Changing a minibinder against an anti-sigma factor antagonist

The target is an anti-sigma factor antagonist from Pseudonocardiaceae, or possibly one domain of it.

Target sequence: MVAAPDFLDPPGDLLRIRRELADGAVVLRVAGDVDLSTAGKLSEQLRGARDFVVPPAPVIADLDEVEFLGSAGLMALVQENEACRQRGLTLRIVSSSRLVVRAISVAGLAEVLPVLPTVQAALTMT

Starting minibinder sequence: SEVIKPAEVLLELEDENGNEVVIPGIIEEFDDGTAKVSFLPVVKDENGEVSAGMKTVEVEVEELPNLKEIAKKLHEEFKEEVKKKR

Structure prediction before any mutation:
């Protein structure tokens, strides 16, 4: 069993992000609230992951533990998805949560930000 | 007192066909009487391709009651930008 890294700064953090490497892909496990006060942290982590991966390895944003996804979060995801596209890279979004799927769908972003049900699906998709 | 903490909005608009369009946005008010308004318009072009972008404008705080009109204008600007790419 591989020991997963712990959160580095749990006190006061409304958004917690854990980074894992899997077959060249970077998996960002995101927990908590993605809003105006926290979206910058998500953007920084997505950018770092994008700068690390080499095609065809994707960046994977696992939003299963996200409790709130607001406009700032949606903007961060769209902006980084476009940044990946411009560089020939792939961003894949994972959630089995109706909260995340609905937030993306209501904003009309389902075709721009397709949501996969599991990290395993995101790792094996071609 | 300065309002530095931005507000998030989801605006419900109608397109030219009467369909509901939801646009996420952020409003940042400043104590100098101005506001920065950012929206995330999503459009589908003639080929069925969906594009999303970011549009930002600075307005006077007195214009904020007309937020839907501001969003409509920015959405149309983005729609034209998508057309020009083709």
């Amino acid at each position: 069993m591989v020991a997963a890294p712990d959160f580095l700064d749990p006190p006061g953090d409304l958004l917690r992000i854990r980074r894992e490497l899997a077959d060249g892909a970077v998996v960002l496990r995101v927990a908590g609230d993605v809003d105006l006060s926290t979206a910058g942290k998500l953007s920084e982590q997505l950018r770092g992951a994008r700068d690390f991966v080499v095609p065809p390895a994707p960046v994977i944003a696992d939003l299963d533990e996200v409790e709130f996804l607001g406009s700032a979060g949606l903007m961060a995801l769209v902006q980084e998805n476009e940044a990946c596209r411009q560089r020939g890279l792939t961003l894949r979004i994972v959630s089995s949560s109706r909260l995340v799927v609905r937030a993306i769908s209501v904003a009309g972003l389902a075709e721009v930000l397709p949501v996969l049900p599991t990290v395993q699906a995101a790792l094996t998709m071609t | 007192s300065e309002v530095i903490k931005p507000a998030e909005v989801l605006l419900e608009l109608e397109d030219e066909n009467g369909n509901e369009v939801v646009i996420p946005g952020i409003i940042e008010e400043f104590d100098d009487g101005t506001a920065k308004v950012s929206f995330l318009p999503v459009v589908k072009d003639e080929n069925g391709e969906v594009s999303a972008g970011m549009k930002t404008v600075e307005v006077e705080v007195e214009e904020l009651p007309n937020l839907k009109e501001i969003a409509k204008k920015l959405h149309e600007e983005f729609k034209e930008e998508v057309k020009k790419k083709r």

All structures and effects on binding given here are computational predictions, not measurements.

Trial 1 makes Asn19Lys+Glu49Asn in the binder, and predicted binding stays about level with that of the reference, the best design so far and for now the starting one. Both positions lie on strands, and neither makes a steady contact with the target before or after. Their shifts in charge appear to matter little, and the reference stands.

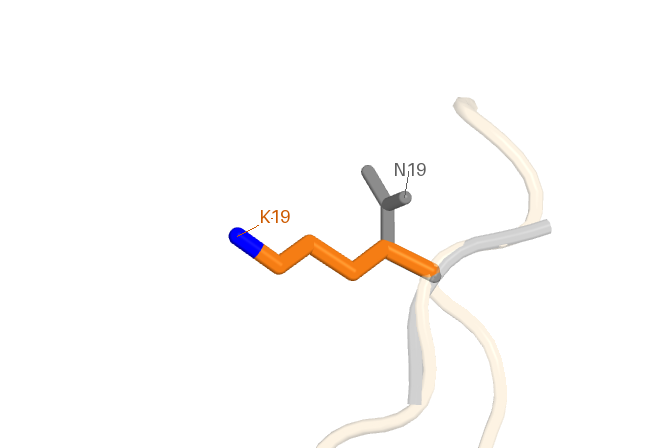
Asn19Lys, with the old binder laid onto the new pose and no target residue near enough to draw; close-ups show old side chains in gray, new ones in orange and target residues in blue. In every panel, a dashed line is a polar contact in that particular model; a bond that most other predictions lack is treated as absent in the text.

In trial 2, the Glu8Tyr+Lys44Glu variant is predicted to be a much weaker binder than the reference. Binder Glu8, on strand 1, hydrogen bonds to the backbone of target Leu36, Ser71 and Ala72, the last two at the start of a helix. A carboxylate suits the exposed amide groups typical of such a site, and a tyrosine ring is a poor substitute. Binder Lys44 only grazes target Glu111, though a glutamate there could be repelled. The variant has no reliable pose, so both explanations are inferences.

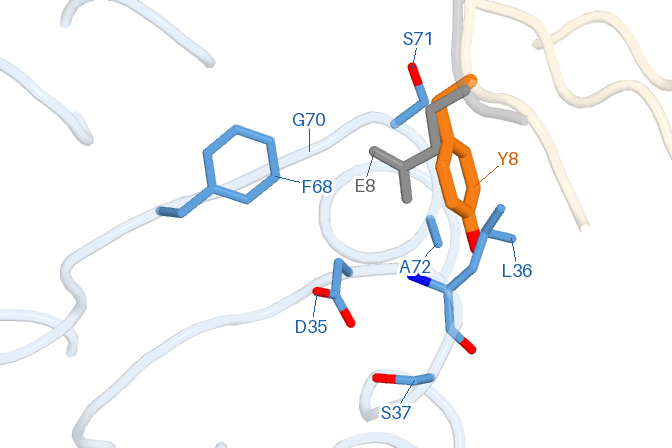
Glu8Tyr laid onto the reference pose, beside target Leu36, Gly70, Ser71 and Ala72.

As a result of Pro6Met+Val42Tyr in trial 3, much predicted affinity is lost. Binder Met6 rests against target Leu36, as the proline does. On strand 4, Val42 meets the hydrophobic target Leu109, whereas Tyr42 lies against Ala107 and Gly108. The ring may be too large for this spot, although the methionine could also contribute.

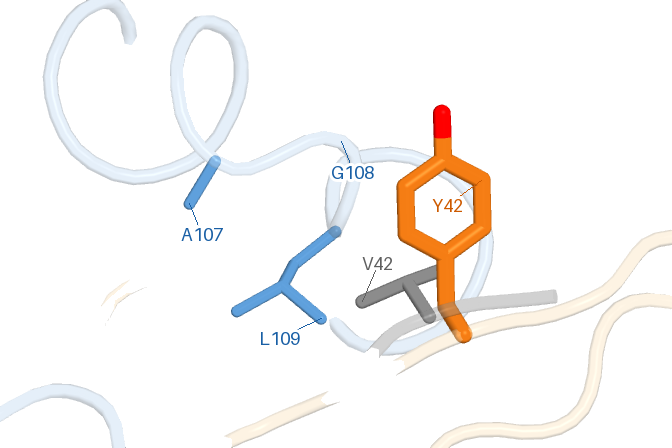
Val42Tyr with target Ala107, Gly108 and Leu109.

Trial 4 makes Ser38Val+Leu40Gln, and predicted binding falls steeply. Binder Leu40 sits in a loop against a hydrophobic helical patch formed by target Leu74, Met75 and Val78. Gln40 loses Leu74 and brings a polar amide to this surface, a likely cost. Val38 makes fuller contact with target Met75 than the serine does, but binder Glu8 loses its hydrogen bond to target Ala72.

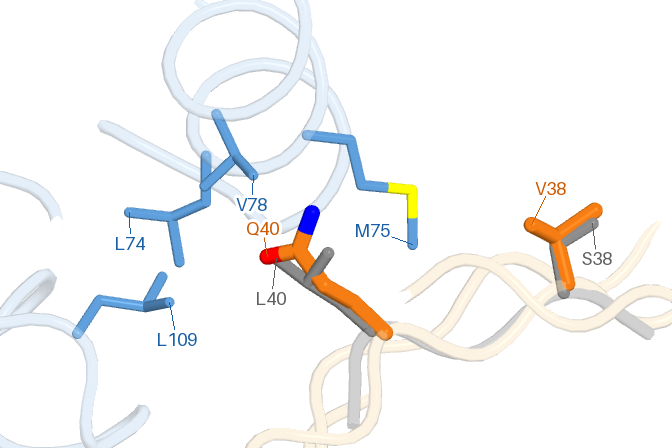
Leu40Gln and Ser38Val with target Leu74, Met75, Val78 and Leu109, the old binder laid onto the new pose.

The Ser38Tyr+Leu40Ile variant of trial 5, set against the reference, is a far weaker binder in the prediction. Binder Ile40 keeps all the leucine's partners and Tyr38 settles against target Met75, yet the backbone hydrogen bond from binder Gly25 to target Ser71 disappears. The bulky ring or the differently branched isoleucine may nudge the binder out of position.

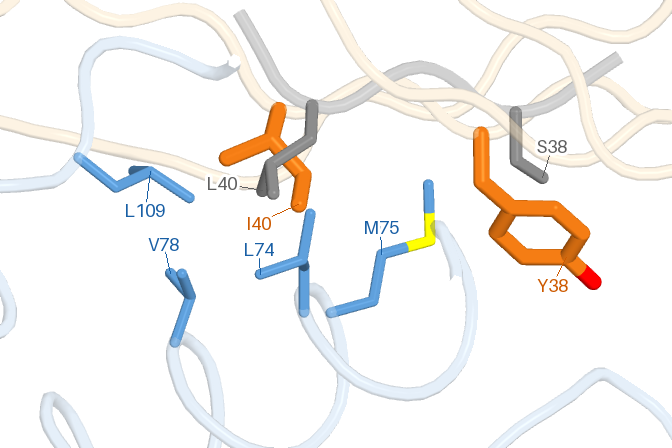
Leu40Ile and Ser38Tyr with target Leu74, Met75, Val78 and Leu109.

With Glu8Arg+Leu10His in trial 6, predicted affinity drops sharply and no dependable pose emerges. Arginine donates hydrogen bonds where binder Glu8 can accept them, so it probably cannot satisfy the same target backbone groups. Binder Leu10 only brushes target Ser71, and the histidine's share in the loss is unknown.

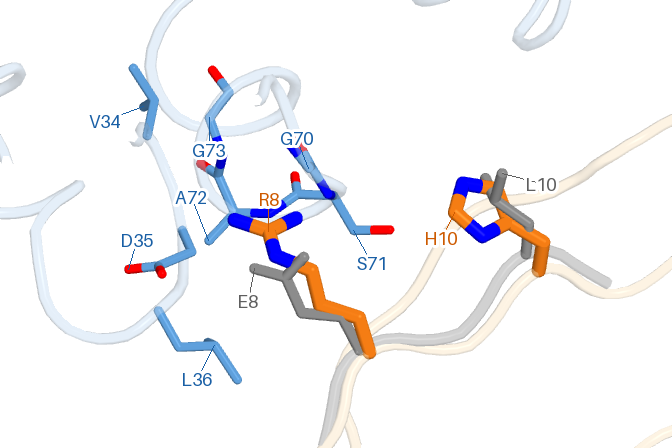
Glu8Arg and Leu10His laid onto the reference pose, near target Asp35, Leu36, Ser71 and Ala72.

Trial 7 combines Glu8Tyr+Leu40Pro, and computed binding moves far downward. The pair removes both the binder's carboxylate at the target helix tip and its leucine on the hydrophobic patch. Proline also restricts the loop backbone. Either change could account for the lack of a credible pose.

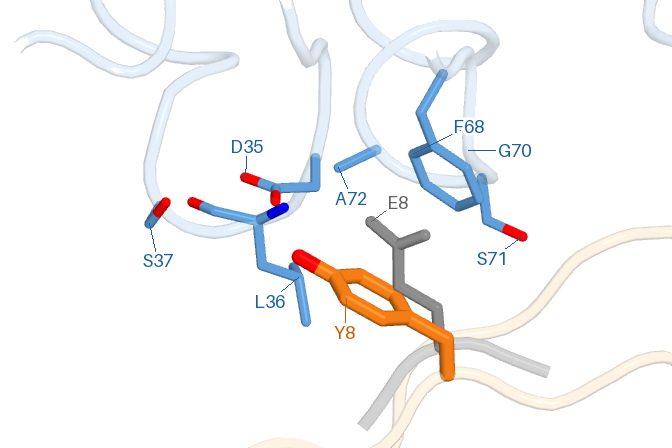
Glu8Tyr laid onto the reference pose, near target Asp35, Leu36, Ser71 and Ala72.

In trial 8, the Pro24Leu+Ile26Asp variant is expected to bind much more weakly than the reference, and it cannot be placed with confidence. On binder strand 2, Pro24 fits against target Ser71, Leu74 and Ala107, while Ile26 covers target Leu36, Ala72 and Met75. Aspartate would put a charge among nonpolar groups, and leucine may overfill the space that the compact proline occupies.

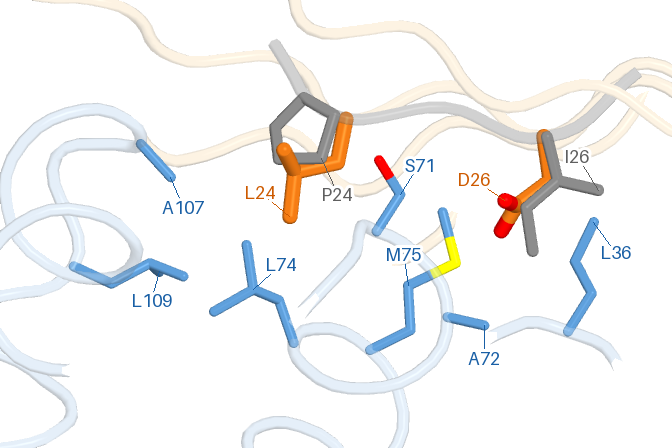
Ile26Asp and Pro24Leu laid onto the reference pose, with target Leu36, Ser71, Leu74, Met75 and Ala107.

As a result of Leu10Phe+Met54Asn in trial 9, predicted affinity is essentially neither gained nor lost. Binder Phe10 reaches target Gly70 and Leu74, improving on the leucine's faint contact. Binder Asn54, in a loop, gives up the methionine's contact with target Met75 and only skims Gln79. A gain may offset a loss, or both may be minor. The starting design remains the reference.

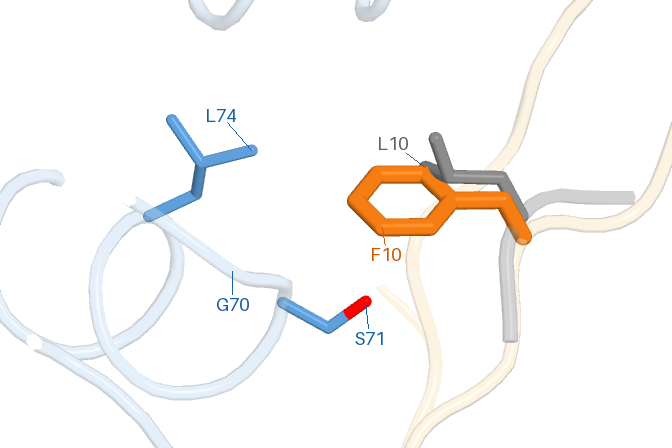
Leu10Phe with target Gly70, Ser71 and Leu74.

Trial 10 makes Ile26Val+Val42Ala, and predicted binding rises greatly. Binder Val26 keeps the isoleucine's contacts with target Leu36, Ala72 and Met75. Ala42 trades the valine's packing against target Leu109 for light touches on Ala107, Gly108 and Leu109. The contacts alone do not explain the gain. Smaller side chains may let the binder seat more comfortably, but neither change is tested alone. Both are carried forward in the new reference.

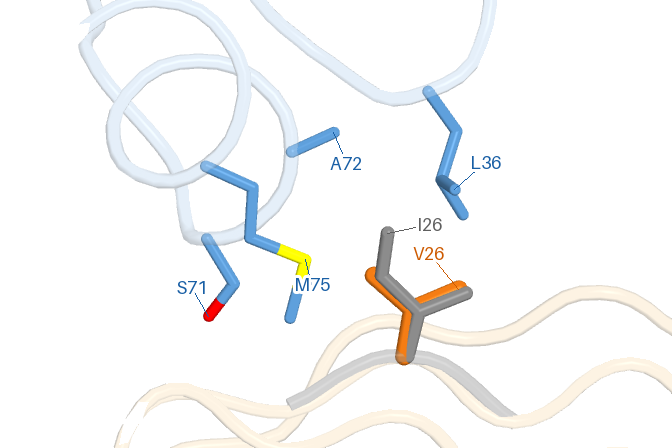
Ile26Val with target Leu36, Ser71, Ala72 and Met75, the old binder laid onto the new pose.

The Glu8Lys+Ala52Val variant of trial 11 is modelled as a much weaker binder than this reference, with no reliable pose. Lysine might seem a good partner for nearby target Asp35, but it cannot accept the backbone hydrogen bonds that Glu8 is likely receiving. Valine also adds bulk on strand 5, where binder Ala52 already meets target Val112.

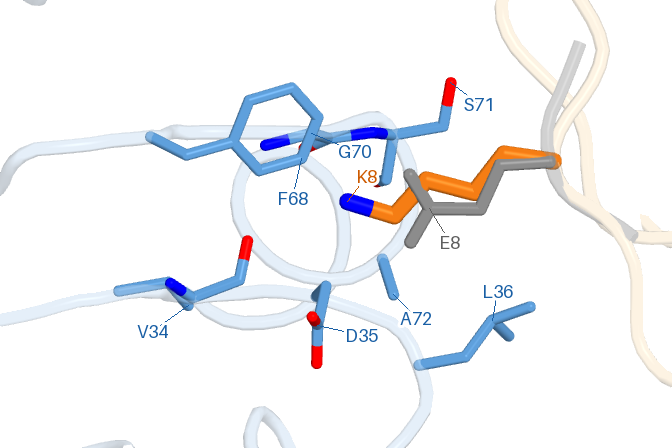
Glu8Lys laid onto the reference pose, near target Asp35, Leu36, Ser71 and Ala72.

With Val26Tyr+Phe39Lys in trial 12, a large amount of predicted affinity is lost, and the pose becomes uncertain. Tyrosine is probably too big for the space that binder Val26 fills beside target Leu36, Ala72 and Met75. Binder Phe39 hardly meets Met75, so any harm from the lysine may come through the binder's own fold.

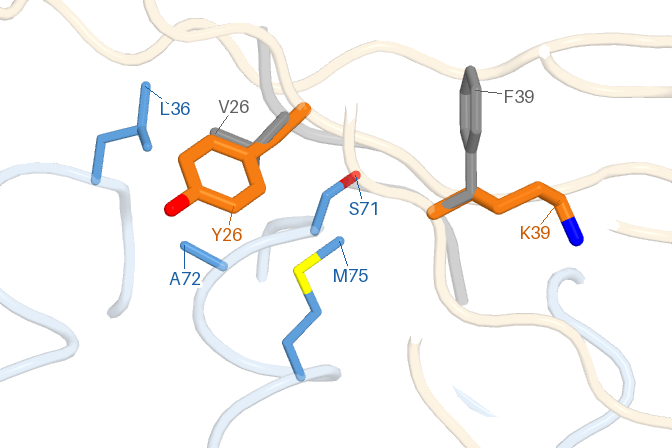
Val26Tyr and Phe39Lys laid onto the reference pose, with target Leu36, Ser71, Ala72 and Met75.

Trial 13 pairs Glu8Gln+Leu40Pro, and predicted binding declines steeply, again without a trustworthy pose. Glutamine keeps the shape of binder Glu8 but lacks its charge. Because proline simultaneously takes the leucine off target Leu74, Met75 and Val78, the trial cannot show whether that charge is itself needed.

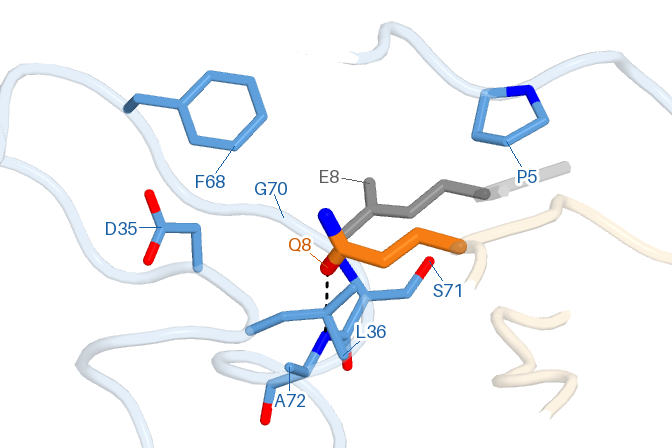
Glu8Gln with target Asp35, Leu36, Gly70, Ser71 and Ala72.

In trial 14, the Leu40Trp+Glu49Asn variant is a far weaker predicted binder than the reference and has no settled pose. Glu49Asn, away from the interface, is tolerated in trial 1, which points to the tryptophan. Although hydrophobic, its broad ring may not fit where binder Leu40 meets the target helix.

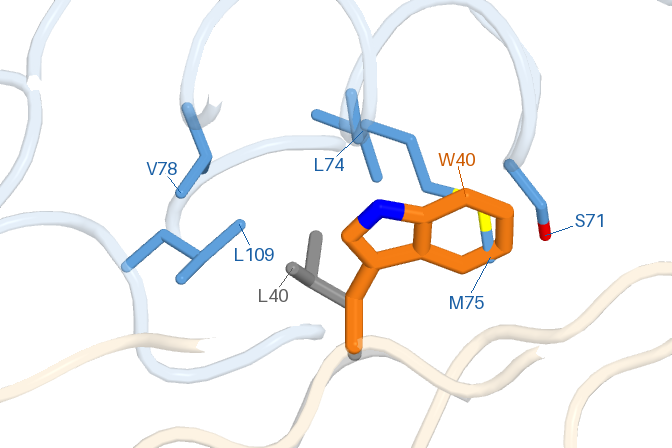
Leu40Trp laid onto the reference pose, with target Leu74, Met75, Val78 and Leu109.

As a result of Leu10Lys+Ala42Pro in trial 15, computed affinity is greatly reduced. Binder Lys10 grazes target Ser71 just as the leucine does, while Pro42 presses on target Gly108 and loses the light contacts with Ala107 and Leu109. Proline lacks a backbone amide hydrogen and may distort strand 4, though the new charge at position 10 could matter too.

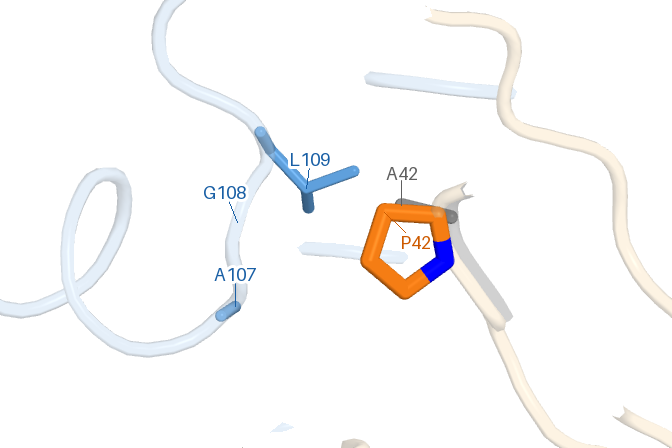
Ala42Pro with target Ala107, Gly108 and Leu109.

Trial 16 makes Pro6Ala+Gly25Ala, and predicted binding moves upward. Binder Ala6 packs against target Leu36, which Pro6 only brushes in the reference, and Ala25 keeps the backbone hydrogen bond to target Ser71. Binder Val26 gains contact with Ser71, and Ser38 with Met75. Binder Glu8 loses its packing against Ser71 and sits close to the like-charged target Asp35, but retains its hydrogen bonds. The two alanines may help their strands settle against the target, though their effects cannot be separated. Both join the reference.

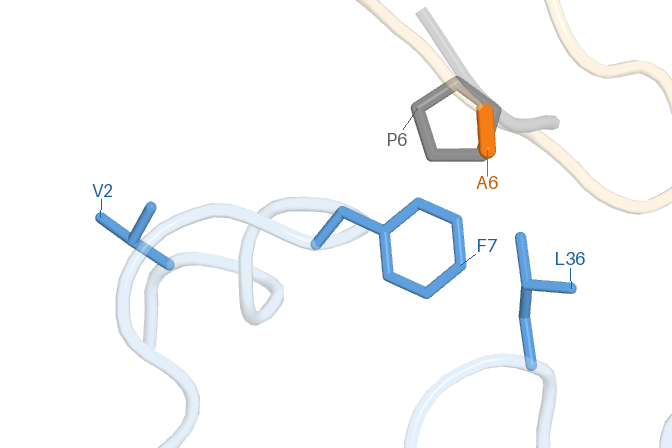
Pro6Ala with target Val2, Phe7 and Leu36.

The Ala25Asp+Gly48Leu variant of trial 17, set against the updated reference, is predicted to bind far more weakly. Binder Asp25 still hydrogen bonds through its backbone to target Ser71, and Leu48 skims target Glu111 as the glycine does, so the contacts offer no explanation. A charge beside the interface, or strain from replacing a flexible glycine, might be responsible.

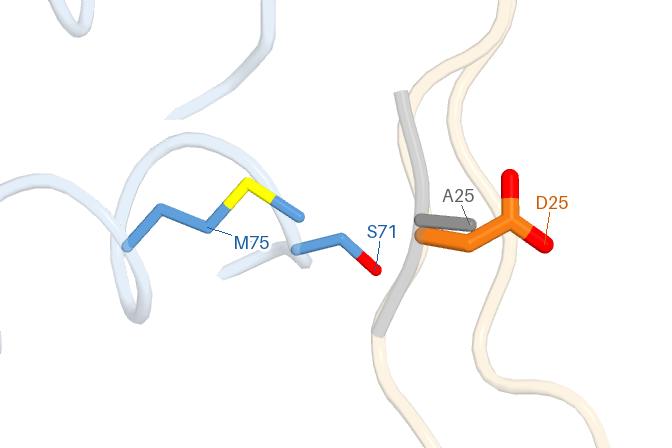
Ala25Asp with target Ser71 and Met75.

With Leu13Ile+Ser38Lys in trial 18, predicted affinity is about unchanged. Binder position 13 has no steady target contact with either residue. On strand 3, Lys38 lies against target Met75 as the serine does, perhaps using its hydrocarbon stem while its charge stays in solvent. Neither change is kept.

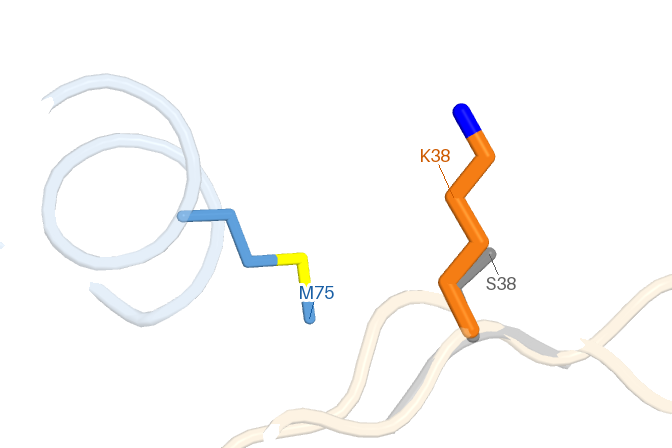
Ser38Lys with target Met75.

Trial 19 makes Leu10Lys+Leu40Ile, and predicted binding falls a long way. Binder Lys10 loses a slight contact with target Leu74. Ile40 keeps target Leu74, Met75 and Val78 and adds Leu109, while binder Ala52 gains contact with target Val112. These added contacts do not account for a decline. Each change also appears in an earlier unfavorable pair, so either could be at fault.

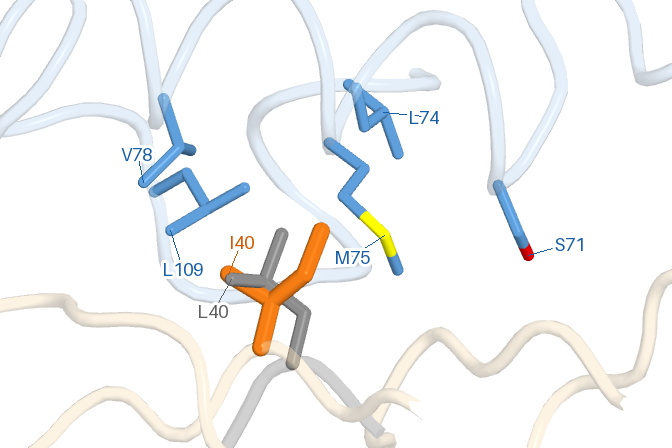
Leu40Ile with target Leu74, Met75, Val78 and Leu109.

The best design overall is the reference established in trial 16, carrying Pro6Ala+Gly25Ala+Ile26Val+Val42Ala. It is predicted to bind far better than the starting design, and its interface is modelled with confidence.

Final minibinder sequence: SEVIKAAEVLLELEDENGNEVVIPAVIEEFDDGTAKVSFLPAVKDENGEVSAGMKTVEVEVEELPNLKEIAKKLHEEFKEEVKKKR

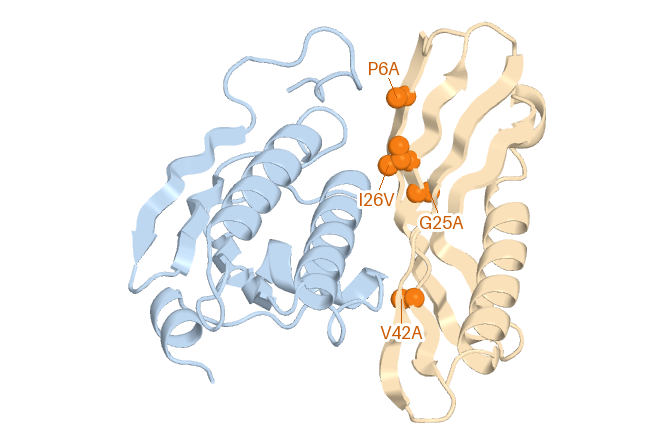
The whole final complex, with the target in pale blue, the binder in pale orange and the side chains that differ from the start as orange spheres.

The predictions favor a binder that combines a polar anchor with closely fitted hydrophobic side chains. The anchor is binder Glu8, bonded to the backbone of target Leu36, Ser71 and Ala72, and supported by backbone hydrogen bonds from binder Val9 and Ala25 to Ser71. Binder Leu40 covers target Leu74, Met75 and Val78, while Pro24 and Val26 fit along the same helix. Binder Val22 and Val50 extend the nonpolar contact to target Val106 and Val112. Every variant that replaces Glu8 or Leu40 fares much worse, even with glutamine or isoleucine, although each carries a second change.

Elsewhere the predictions favor small residues, with alanine at binder positions 6, 25 and 42 and valine at 26. Positions 13, 19 and 49, away from the target, tolerate the changes tried, as does position 38 with lysine and the combination of Phe10 with Asn54. As far as paired changes can show, the things to avoid are large rings at 26, 40 and 42, proline at 40 or 42, aspartate at 25 or 26, a polar side chain at 40, and positive charge at 8 or 10. Against this target, additional contacts alone do not ensure better predicted binding.